Interviewer: The target is the XRE-family helix-turn-helix domain of a bacterial DNA-binding transcriptional regulator: MGNTFFKEKIRRLREDKKLTMEQLAAEVNVTKSRVNMWENNGTVPRPDVLLKLARFFQVTTDDLLGNIPTTEENMRLNSIQRNLKKLTDSDLERAEAAMKLIFSDIWEEDMEKEEHGKL

The starting antibody Fv, with heavy chain (HC) and light chain (LC) each numbered sequentially, is: VH: QVQLQQSGSEMARPGASVKLPCKASGDDLTDVIFHWVKQRHGHGPEWIGNIDFEQGAANYAEKFKNKVTLTVDRSSRTVYMHLSRLTSEDSAVYYCTREKGRYGRLYWGQGTSLTVSS VL: DILMTQTPLSLPVSLGDQASISCRSSQNLQEGNENNYLEWYLQRPGQSPKLLIYKASNRFSGVPDRFSGSGSGTDFTLKISRVEAEDLGIYYCFQGLEPPYTFGGGTKLEIK

The predicted pose of the binder on its target:
């Protein structure tokens, strides 16, 4: 049974550094085949290799394994997200409009607006 | 000196199961990946799968997923390939090979000749 | 799965001849700028395969310099500058880029 978070995290970190699987393998002194098992099966390496990965990528072992510590800020964001997910699409639109109004100085649009000409 | 010791010949009846050993001697088996290869007489080799010796995690080619199981016995420094529901198409030479570090498949066993017949 | 196609299937030679064996893959075997995950093996009768060339062009330790590998991407060549009796056997290319790893069908180097 593999760790799905680990396999996706290690692949992302490797690709962000523009490393091949062999180059990563060389950094922590394992075979390319073992890196394949990490990224395809989610096989978590033994502790000494896991620490080398954490050091190399400048992250914690908890970051690699998906053990994100709960902080008070994160609890508030999670709570807000959970409650927003309960909304219908129309209520979510109203919530978005309200948040845009309240936080207009930081709100960013992710999509181009399509505007049809008025006659 | 690294050596991979396999049994020379194995015989089995159709429908039976067999367990082929690959015993490693020589250096440390930390971070070693073993691979298995099938070669029928008159045919080219086929990759069966591999296994992480320390952790026991295995991968299989789709063709072999329901035929083969790879296991390790760390105390005896042996990798096993289990073949089930044998047919005459399973008659072949089976090689184990290993890799370590950045080098590929450097060491090969001499192969086990499996004969499946009535 | 990556298909590996070798040509020719049989290559009769006289001792001292130059030999050339081709391998074509169905997918690009290059990772990054330079590494092509292509290996060449020689299998003599009754023996396990022996590594000759790794990463397309690097001779393994102890392999004579009459063996050379070249090519990139999907097209690869093994050349033997002067064939000796010990070179006879079946040559296989192999891709080590991604599982399932795959071999070519083989090229038998034999005396005319």
């Amino acid at each position: 049974m593999g760790n799905t978070f680990f396999k996706e995290k290690i692949r992302r970190l490797r690709e962000d550094k523009k490393l091949t699987m062999e180059q990563l393998a060389a950094e922590v002194n394992v075979t390319k085949s073992r890196v394949n098992m990490w990224e395809n099966n989610g096989t978590v390496p033994r502790p000494d290799v896991l620490l080398k990965l954490a050091r190399f990528f400048q992250v914690t072992t908890d970051d690699l394994l998906g053990n994100i510590p709960t902080t008070e800020e994160n609890m508030r964001l999670n709570s807000i997200q959970r409650n927003l997910k309960k909304l219908t699409d129309s209520d979510l639109e109203r919530a978005e409009a309200a948040m845009k109004l309240i936080f207009s100085d930081i709100w960013e649009e992710d999509m181009e607006k399509e505007e049809h000409g008025k006659l | 000196q690294v050596q991979l010791q396999q049994s020379g010949s194995e015989m089995a009846r159709p429908g039976a199961s067999v367990k082929l050993p690959c015993k490693a001697s020589g250096d440390d088996l930390t971070d070693v990946i073993f691979h298995w290869v099938k070669q029928r007489h008159g045919h080219g080799p086929e990759w069966i799968g591999n296994i992480d010796f320390e952790q026991g995690a295995a991968n299989y080619a789709e063709k072999f997923k329901n035929k083969v199981t790879l296991t390790v016995d760390r105390s005896s420094r042996t990798v096993y390939m289990h073949l089930s529901r044998l047919t005459s198409e399973d008659s072949a030479v089976y090689y184990c090979t290993r890799e370590k570090g950045r080098y590929g498949r450097l060491y090969w066993g001499q192969g086990t000749s499996l004969t499946v017949s009535s | 799965d990556i298909l590996m196609t070798q040509t020719p299937l049989s290559l009769p030679v006289s001792l001292g001849d130059q030999a050339s064996i081709s391998c074509r893959s169905s997918q690009n075997l290059q990772e990054g700028n330079e590494n092509n995950y292509l290996e060449w093996y020689l299998q003599r009768p009754g023996q396990s395969p022996k590594l000759l060339i790794y990463k397309a062009s690097n001779r393994f330790s102890g392999v004579p310099d009459r063996f050379s590998g070249s090519g990139s991407g999907t097209d690869f060549t093994l050349k033997i500058s002067r064939v000796e009796a010990e070179d006879l056997g079946i040559y296989y290319c192999f891709q080590g880029l991604e599982p399932p790893y795959t071999f070519g069908g083989g090229t038998k180097l034999e005396i005319k």

Where does it sit?

Designer: On the target's helices around Glu22 and from Lys32 to Asn41, plus nearby loops reaching Arg46. Every structure and binding effect here is a model's presumably reasonable guess, not a measurement. Residues marked HC or LC are the antibody's, and each variant is compared with the incumbent, the best design so far.

Interviewer: LC Tyr37 hydrogen-bonds to target Glu22 and packs against both it and Lys32. What does LC Tyr37Met do?

Designer: Predicted binding is stronger, and this becomes the incumbent. Methionine only grazes those residues, but LC Glu31 gains a hydrogen bond to the target's Glu22 backbone, and HC Glu54 a salt bridge to target Arg34. Removing the ring may let the loops settle better.

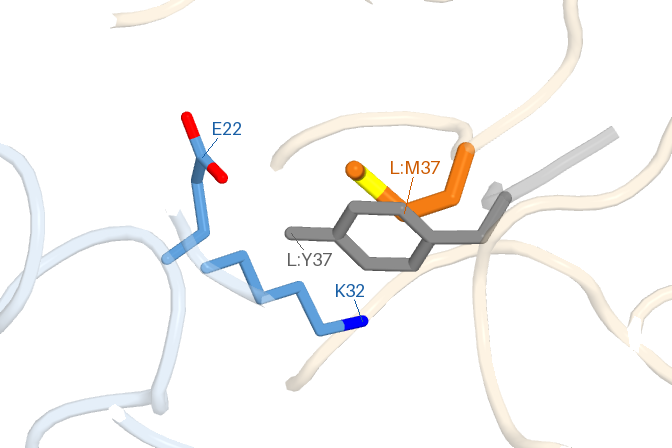
LC Tyr37Met beside target Glu22 and Lys32, with the old side chain gray, the new one orange and the target blue. Each close-up shows one of several predicted models, with close polar atoms joined by dashes; the text goes by what most predictions agree on, which may be fewer bonds.

Interviewer: HC Gly101 brushes target Val30 and Thr31. What about HC Gly101Ser?

Designer: Predicted affinity is essentially unchanged, so glycine stays. Serine hydrogen-bonds to the target's Val30 backbone, but that may only replace a bond to water.

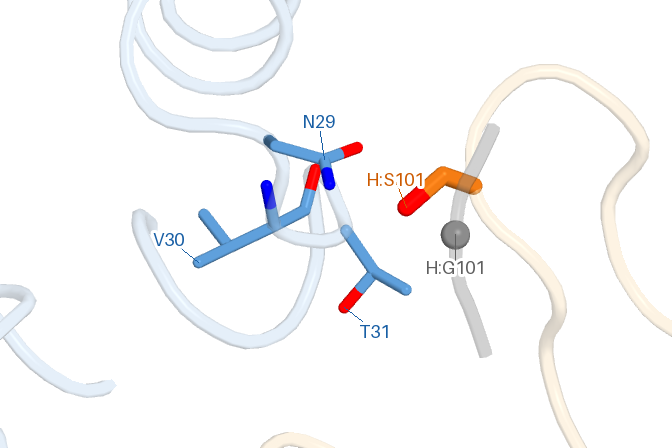
HC Gly101Ser with target Asn29, Val30 and Thr31.

Interviewer: HC Ile33 rests on target Ser33 and Met37, and LC Pro99 on target Asn36. How does HC Ile33Leu/LC Pro99Leu fare?

Designer: The calculation strongly favors it, and both mutations carry forward. HC Leu33 adds packing against target Arg34, while LC Leu99 hardly reaches Asn36. HC Arg102 gains a salt bridge to target Glu22, though HC Glu54 loses its bridges to target Arg34 and Arg46. The interface seems to readjust, and this pair alone cannot show which mutation is responsible.

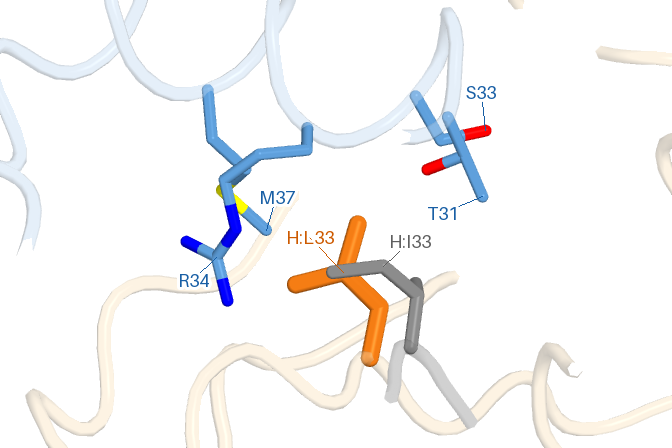
HC Ile33Leu with target Thr31, Ser33, Arg34 and Met37.

Interviewer: HC Asp52 forms a salt bridge with target Arg34 and lies against Thr43. And HC Asp52Tyr?

Designer: Predicted affinity falls sharply. Tyrosine packs against target Arg34, Met37 and Thr43, but the salt bridge is gone, and HC Ala57 loses contact with target Asn41. A bulky neutral ring is probably a poor substitute for a compact carboxylate facing arginine.

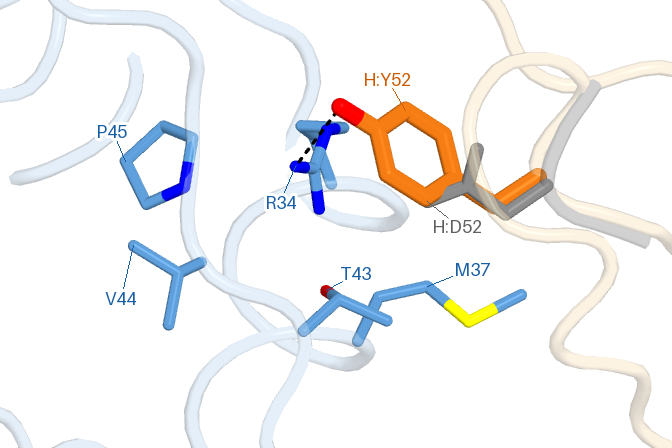
HC Asp52Tyr among target Arg34, Met37, Thr43, Val44 and Pro45.

Interviewer: LC Glu31 pairs with target Lys32, touches Thr20 and hydrogen-bonds to the backbone of Met21 and Glu22. What happens with LC Glu31Asn?

Designer: It is computed to be highly unfavorable. The model cannot place the antibody reliably, so new contacts are unknown. Asparagine is shorter and neutral, and presumably cannot serve both the lysine and the backbone at the start of that helix.

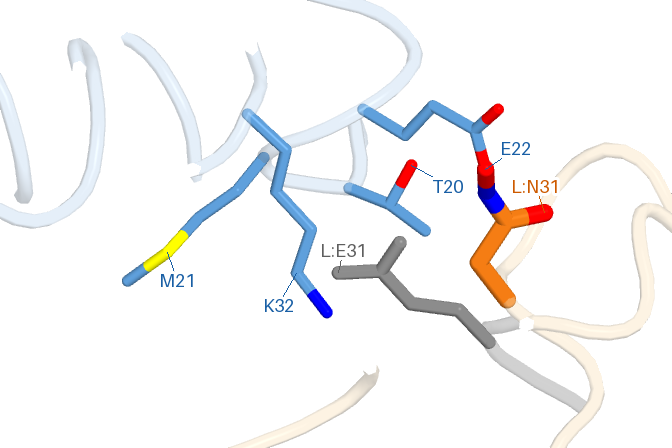
The site of LC Glu31Asn, with target Thr20, Met21, Glu22 and Lys32.

Interviewer: HC Ile51 makes only glancing contact with target Met37. What does HC Ile51Thr bring?

Designer: Much weaker predicted binding. Threonine's contact is just as faint, yet HC Arg102 loses its hold on target Glu22 and Val30. The local contacts don't explain this; perhaps isoleucine supports the antibody's own fold beneath the loops.

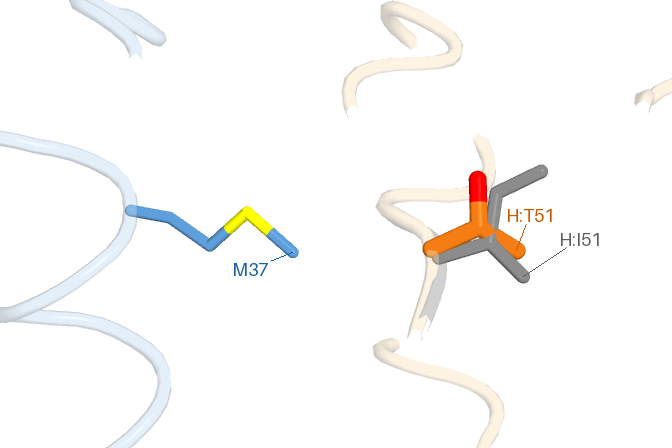
HC Ile51Thr near target Met37.

Interviewer: HC Thr30 leans on target Arg46, and HC Leu33 covers target Ser33, Arg34 and Met37. How about HC Thr30Asp/HC Leu33Ile?

Designer: The pair is predicted to diminish binding greatly. Isoleucine keeps the same partners, but aspartate finds no stable contact, despite the arginine nearby. HC Asp31 also stops packing against target Arg46, and HC Arg102 loses its bridge to target Glu22. That casts suspicion on the aspartate without isolating it.

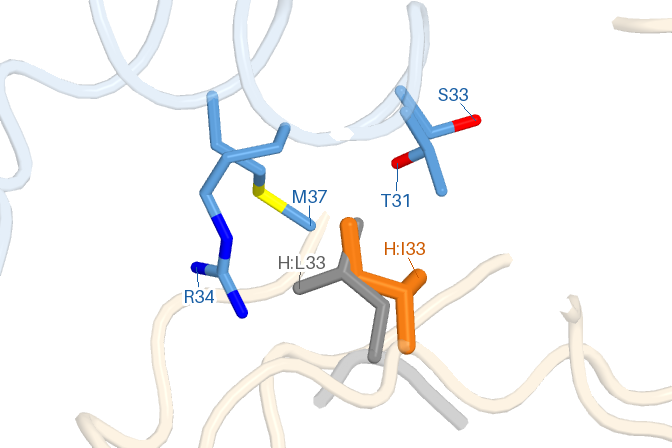
HC Leu33Ile, one mutation of the pair, with target Thr31, Ser33, Arg34 and Met37.

Interviewer: HC Gly104 has no lasting contact with the target. What comes of HC Gly104Glu?

Designer: Predicted affinity rises, making this the incumbent. Glutamate packs against target Thr31 and Ser33 and hydrogen-bonds to the Ser33 side chain and the backbone of Lys32 and Ser33. A helix's first turn exposes backbone NH groups, and the carboxylate probably caps them from previously unused space.

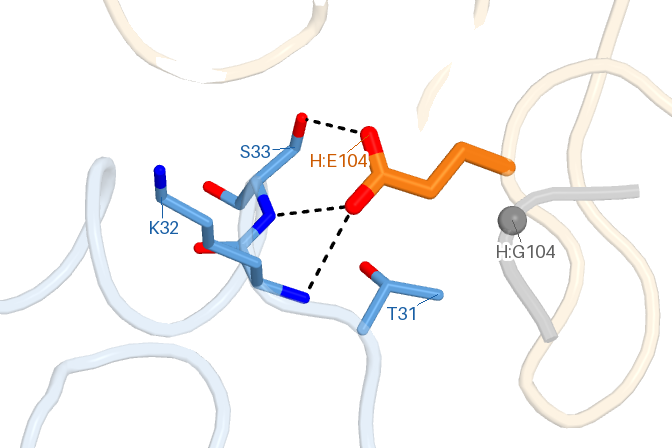
HC Gly104Glu with target Thr31, Lys32 and Ser33.

Interviewer: HC Asp52 pairs with target Arg34. HC Arg102 pairs with target Glu22, lies along Ala25, Ala26, Asn29 and Val30, and hydrogen-bonds to the Val30 backbone. What about HC Asp52Asn/HC Arg102His?

Designer: The calculation strongly disfavors it, and no trustworthy binding pose emerges. Asparagine is neutral and histidine mostly so, which plausibly removes both salt bridges. The loss cannot be divided between the mutations.

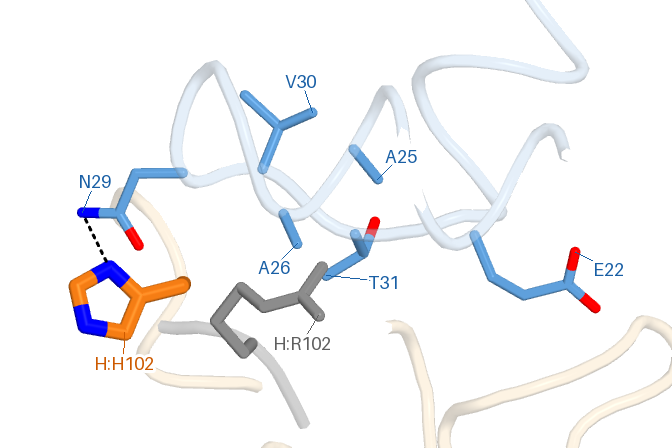
The site of HC Arg102His, with target Glu22, Ala25, Ala26, Asn29, Val30 and Thr31.

Interviewer: Take HC Arg102Leu alone, replacing that same link to target Glu22 and the stretch from Ala25 to Val30.

Designer: Predicted binding is weaker. Leucine still packs against target Asn29 and Val30, but loses the salt bridge, the backbone hydrogen bond and the alanine contacts. LC Glu31 also sits close to the like-charged target Glu22. Hydrophobic contact apparently cannot replace arginine's reach and charge.

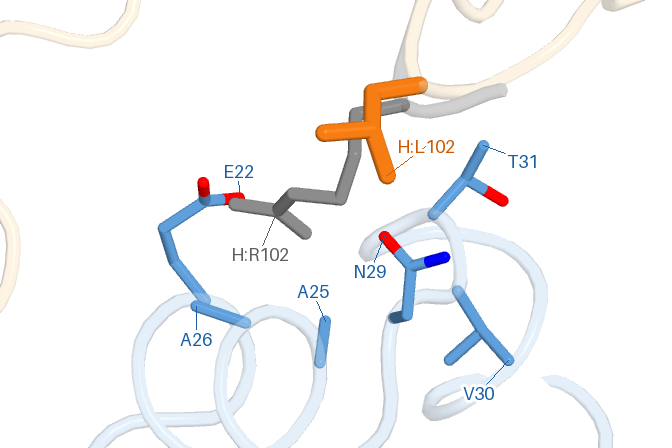
HC Arg102Leu with target Glu22, Ala25, Ala26, Asn29, Val30 and Thr31.

Interviewer: LC Leu99 just skims target Asn36. Does LC Leu99Ile matter?

Designer: The calculation has no real preference, so leucine remains. Isoleucine skims Asn36 too, and with so little contact, the branching probably counts for little.

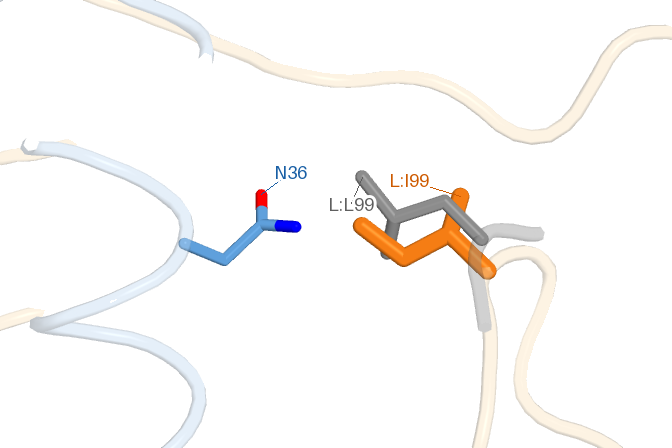
LC Leu99Ile near target Asn36.

Interviewer: What if HC Arg102Tyr puts a ring where arginine spans target Glu22 to Val30?

Designer: Predicted affinity falls. Tyrosine only grazes target Asn29, Val30 and Thr31, with no bond to Glu22. Although long and able to hydrogen-bond, it seems to lack the charge and flexibility this surface suits.

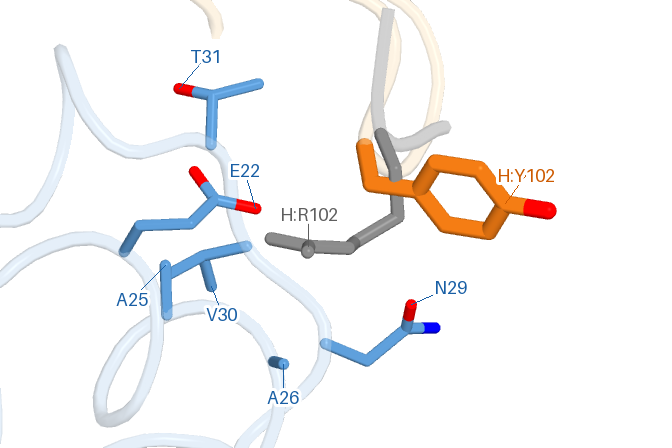
HC Arg102Tyr with target Glu22, Ala25, Ala26, Asn29, Val30 and Thr31.

Interviewer: HC Leu33 sits against target Ser33, Arg34 and Met37. How does HC Leu33Tyr do?

Designer: It is computed to be very unfavorable, and the model finds no dependable placement for the antibody. My inference is that this central spot has room for leucine or isoleucine but not a large ring.

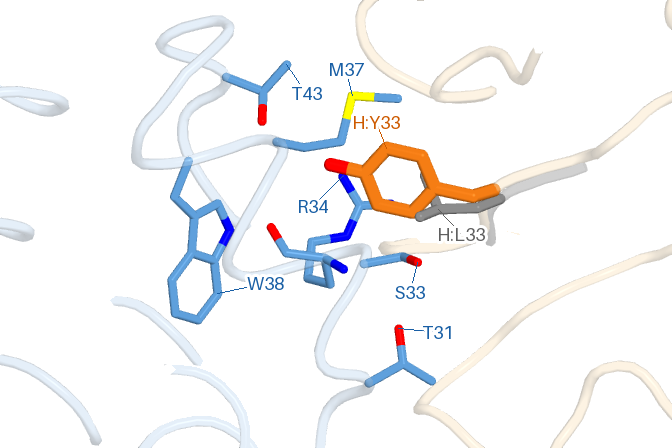
HC Leu33Tyr laid onto the incumbent's pose, with target Thr31, Ser33, Arg34, Met37, Trp38 and Thr43.

Interviewer: LC Leu97 hydrogen-bonds to target Lys32 through its own backbone. What about LC Leu97Ala?

Designer: Predicted binding holds about level, and the incumbent stands. Alanine keeps that bond, as expected when the side chain takes no part. LC Glu31 loses its hydrogen bond to the target's Met21 backbone, at no evident net cost.

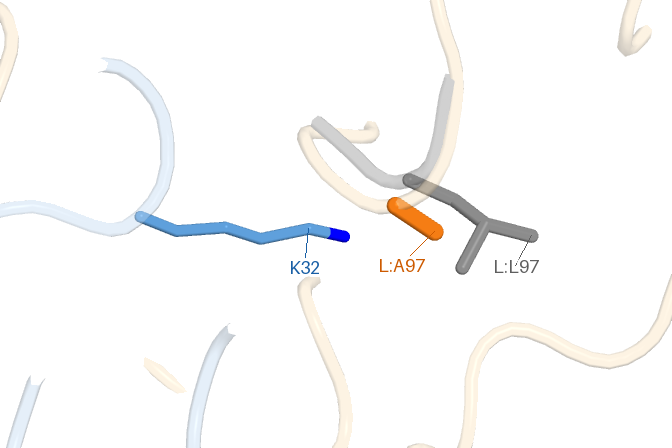
LC Leu97Ala beside target Lys32.

Interviewer: HC Asn59 hydrogen-bonds to target Asn41. What is the effect of HC Asn59Tyr?

Designer: It is predicted to diminish binding severely. Tyrosine packs against Asn41 without the hydrogen bond. Contacts appear elsewhere, including from LC Tyr101 to target Asn36, but LC Glu31 loses its salt bridge to target Lys32. The larger side chain may shift the antibody away from better interactions.

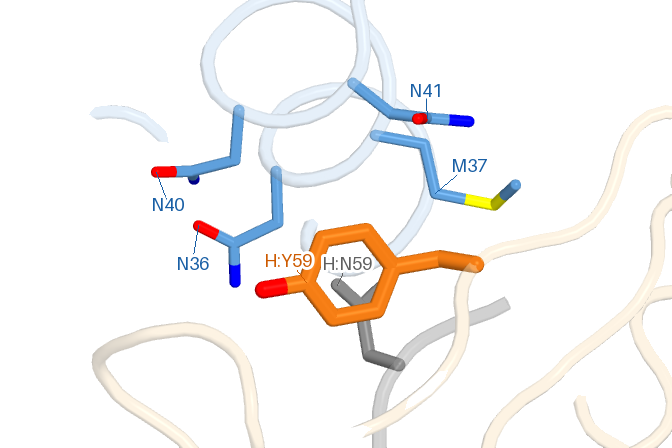
HC Asn59Tyr with target Asn36, Met37, Asn40 and Asn41.

Interviewer: And HC Leu33Ile by itself, where leucine meets target Ser33, Arg34 and Met37?

Designer: Predicted affinity hardly moves, so leucine is kept. Isoleucine packs against the same residues. This suggests that LC Pro99Leu drove the earlier paired gain, perhaps by freeing its loop, and HC Thr30Asp the paired loss. Both remain inferences, since those variants lacked HC Glu104.

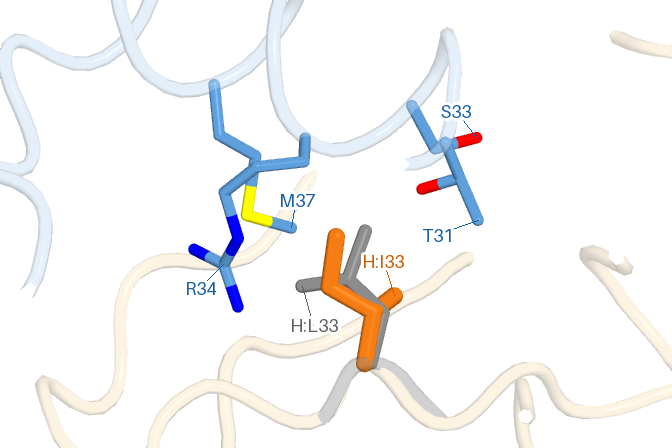
HC Leu33Ile with target Thr31, Ser33, Arg34 and Met37.

Interviewer: How does HC Arg102Phe compare with the arginine that bridges to target Glu22 and bonds to the Val30 backbone?

Designer: Predicted binding is far weaker. Phenylalanine makes only faint contact with target Asn29, Val30 and Thr31, and its ring can supply neither polar interaction. Lost charge and reach fit every replacement here, though the contacts don't explain why it fares worse than tyrosine.

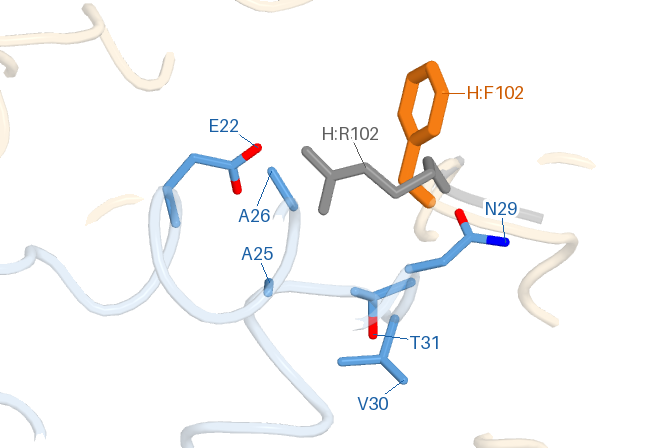
HC Arg102Phe with target Glu22, Ala25, Ala26, Asn29, Val30 and Thr31.

Interviewer: Which design comes out best overall?

Designer: The one carrying HC Ile33Leu/HC Gly104Glu/LC Tyr37Met/LC Pro99Leu. Its predicted binding is far stronger than the starting antibody's, and its interface is modelled with confidence.

Its sequence is: VH: QVQLQQSGSEMARPGASVKLPCKASGDDLTDVLFHWVKQRHGHGPEWIGNIDFEQGAANYAEKFKNKVTLTVDRSSRTVYMHLSRLTSEDSAVYYCTREKGRYERLYWGQGTSLTVSS VL: DILMTQTPLSLPVSLGDQASISCRSSQNLQEGNENNMLEWYLQRPGQSPKLLIYKASNRFSGVPDRFSGSGSGTDFTLKISRVEAEDLGIYYCFQGLELPYTFGGGTKLEIK

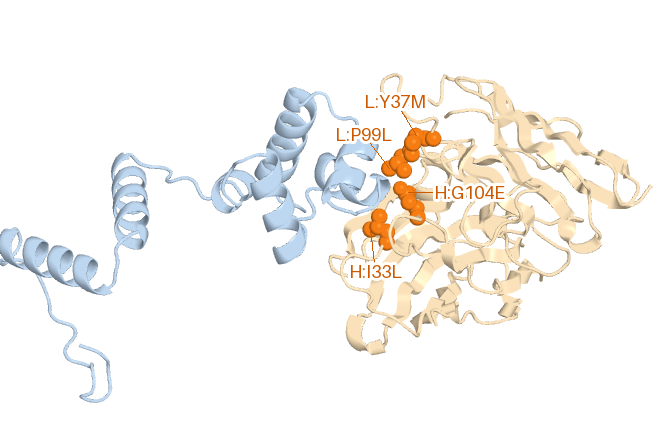
The whole final complex, target pale blue and antibody pale orange, with side chains that differ from the start as orange spheres.

Interviewer: So what does this target want from a binder?

Designer: The predictions favor well-placed charges around a modest hydrophobic center. Acidic side chains belong at HC Asp52, facing target Arg34, and at LC Glu31, facing target Lys32 and the backbone of Met21 and Glu22. HC Glu104 suits the exposed backbone at target Lys32 and Ser33. Target Glu22 is best met by the long, positive HC Arg102. HC Asp31 and LC Lys55 add salt bridges to target Arg46 and Glu22 respectively, though neither is varied here.

Against target Met37, the calculation favors leucine or isoleucine at HC 33, and against target Asn41, a small hydrogen-bonding residue like HC Asn59. It prefers methionine to tyrosine at LC 37 and keeps isoleucine at HC 51, while tolerating conservative or smaller substitutes at LC 99 and LC 97 respectively.

It disfavors the aromatic rings tried at HC 33, 52, 59 and 102, neutral replacements for the key charges, and probably aspartate at HC 30. An opposite charge nearby is not enough: predicted binding seems to benefit only when the side chain reaches its partner without disturbing the other contacts.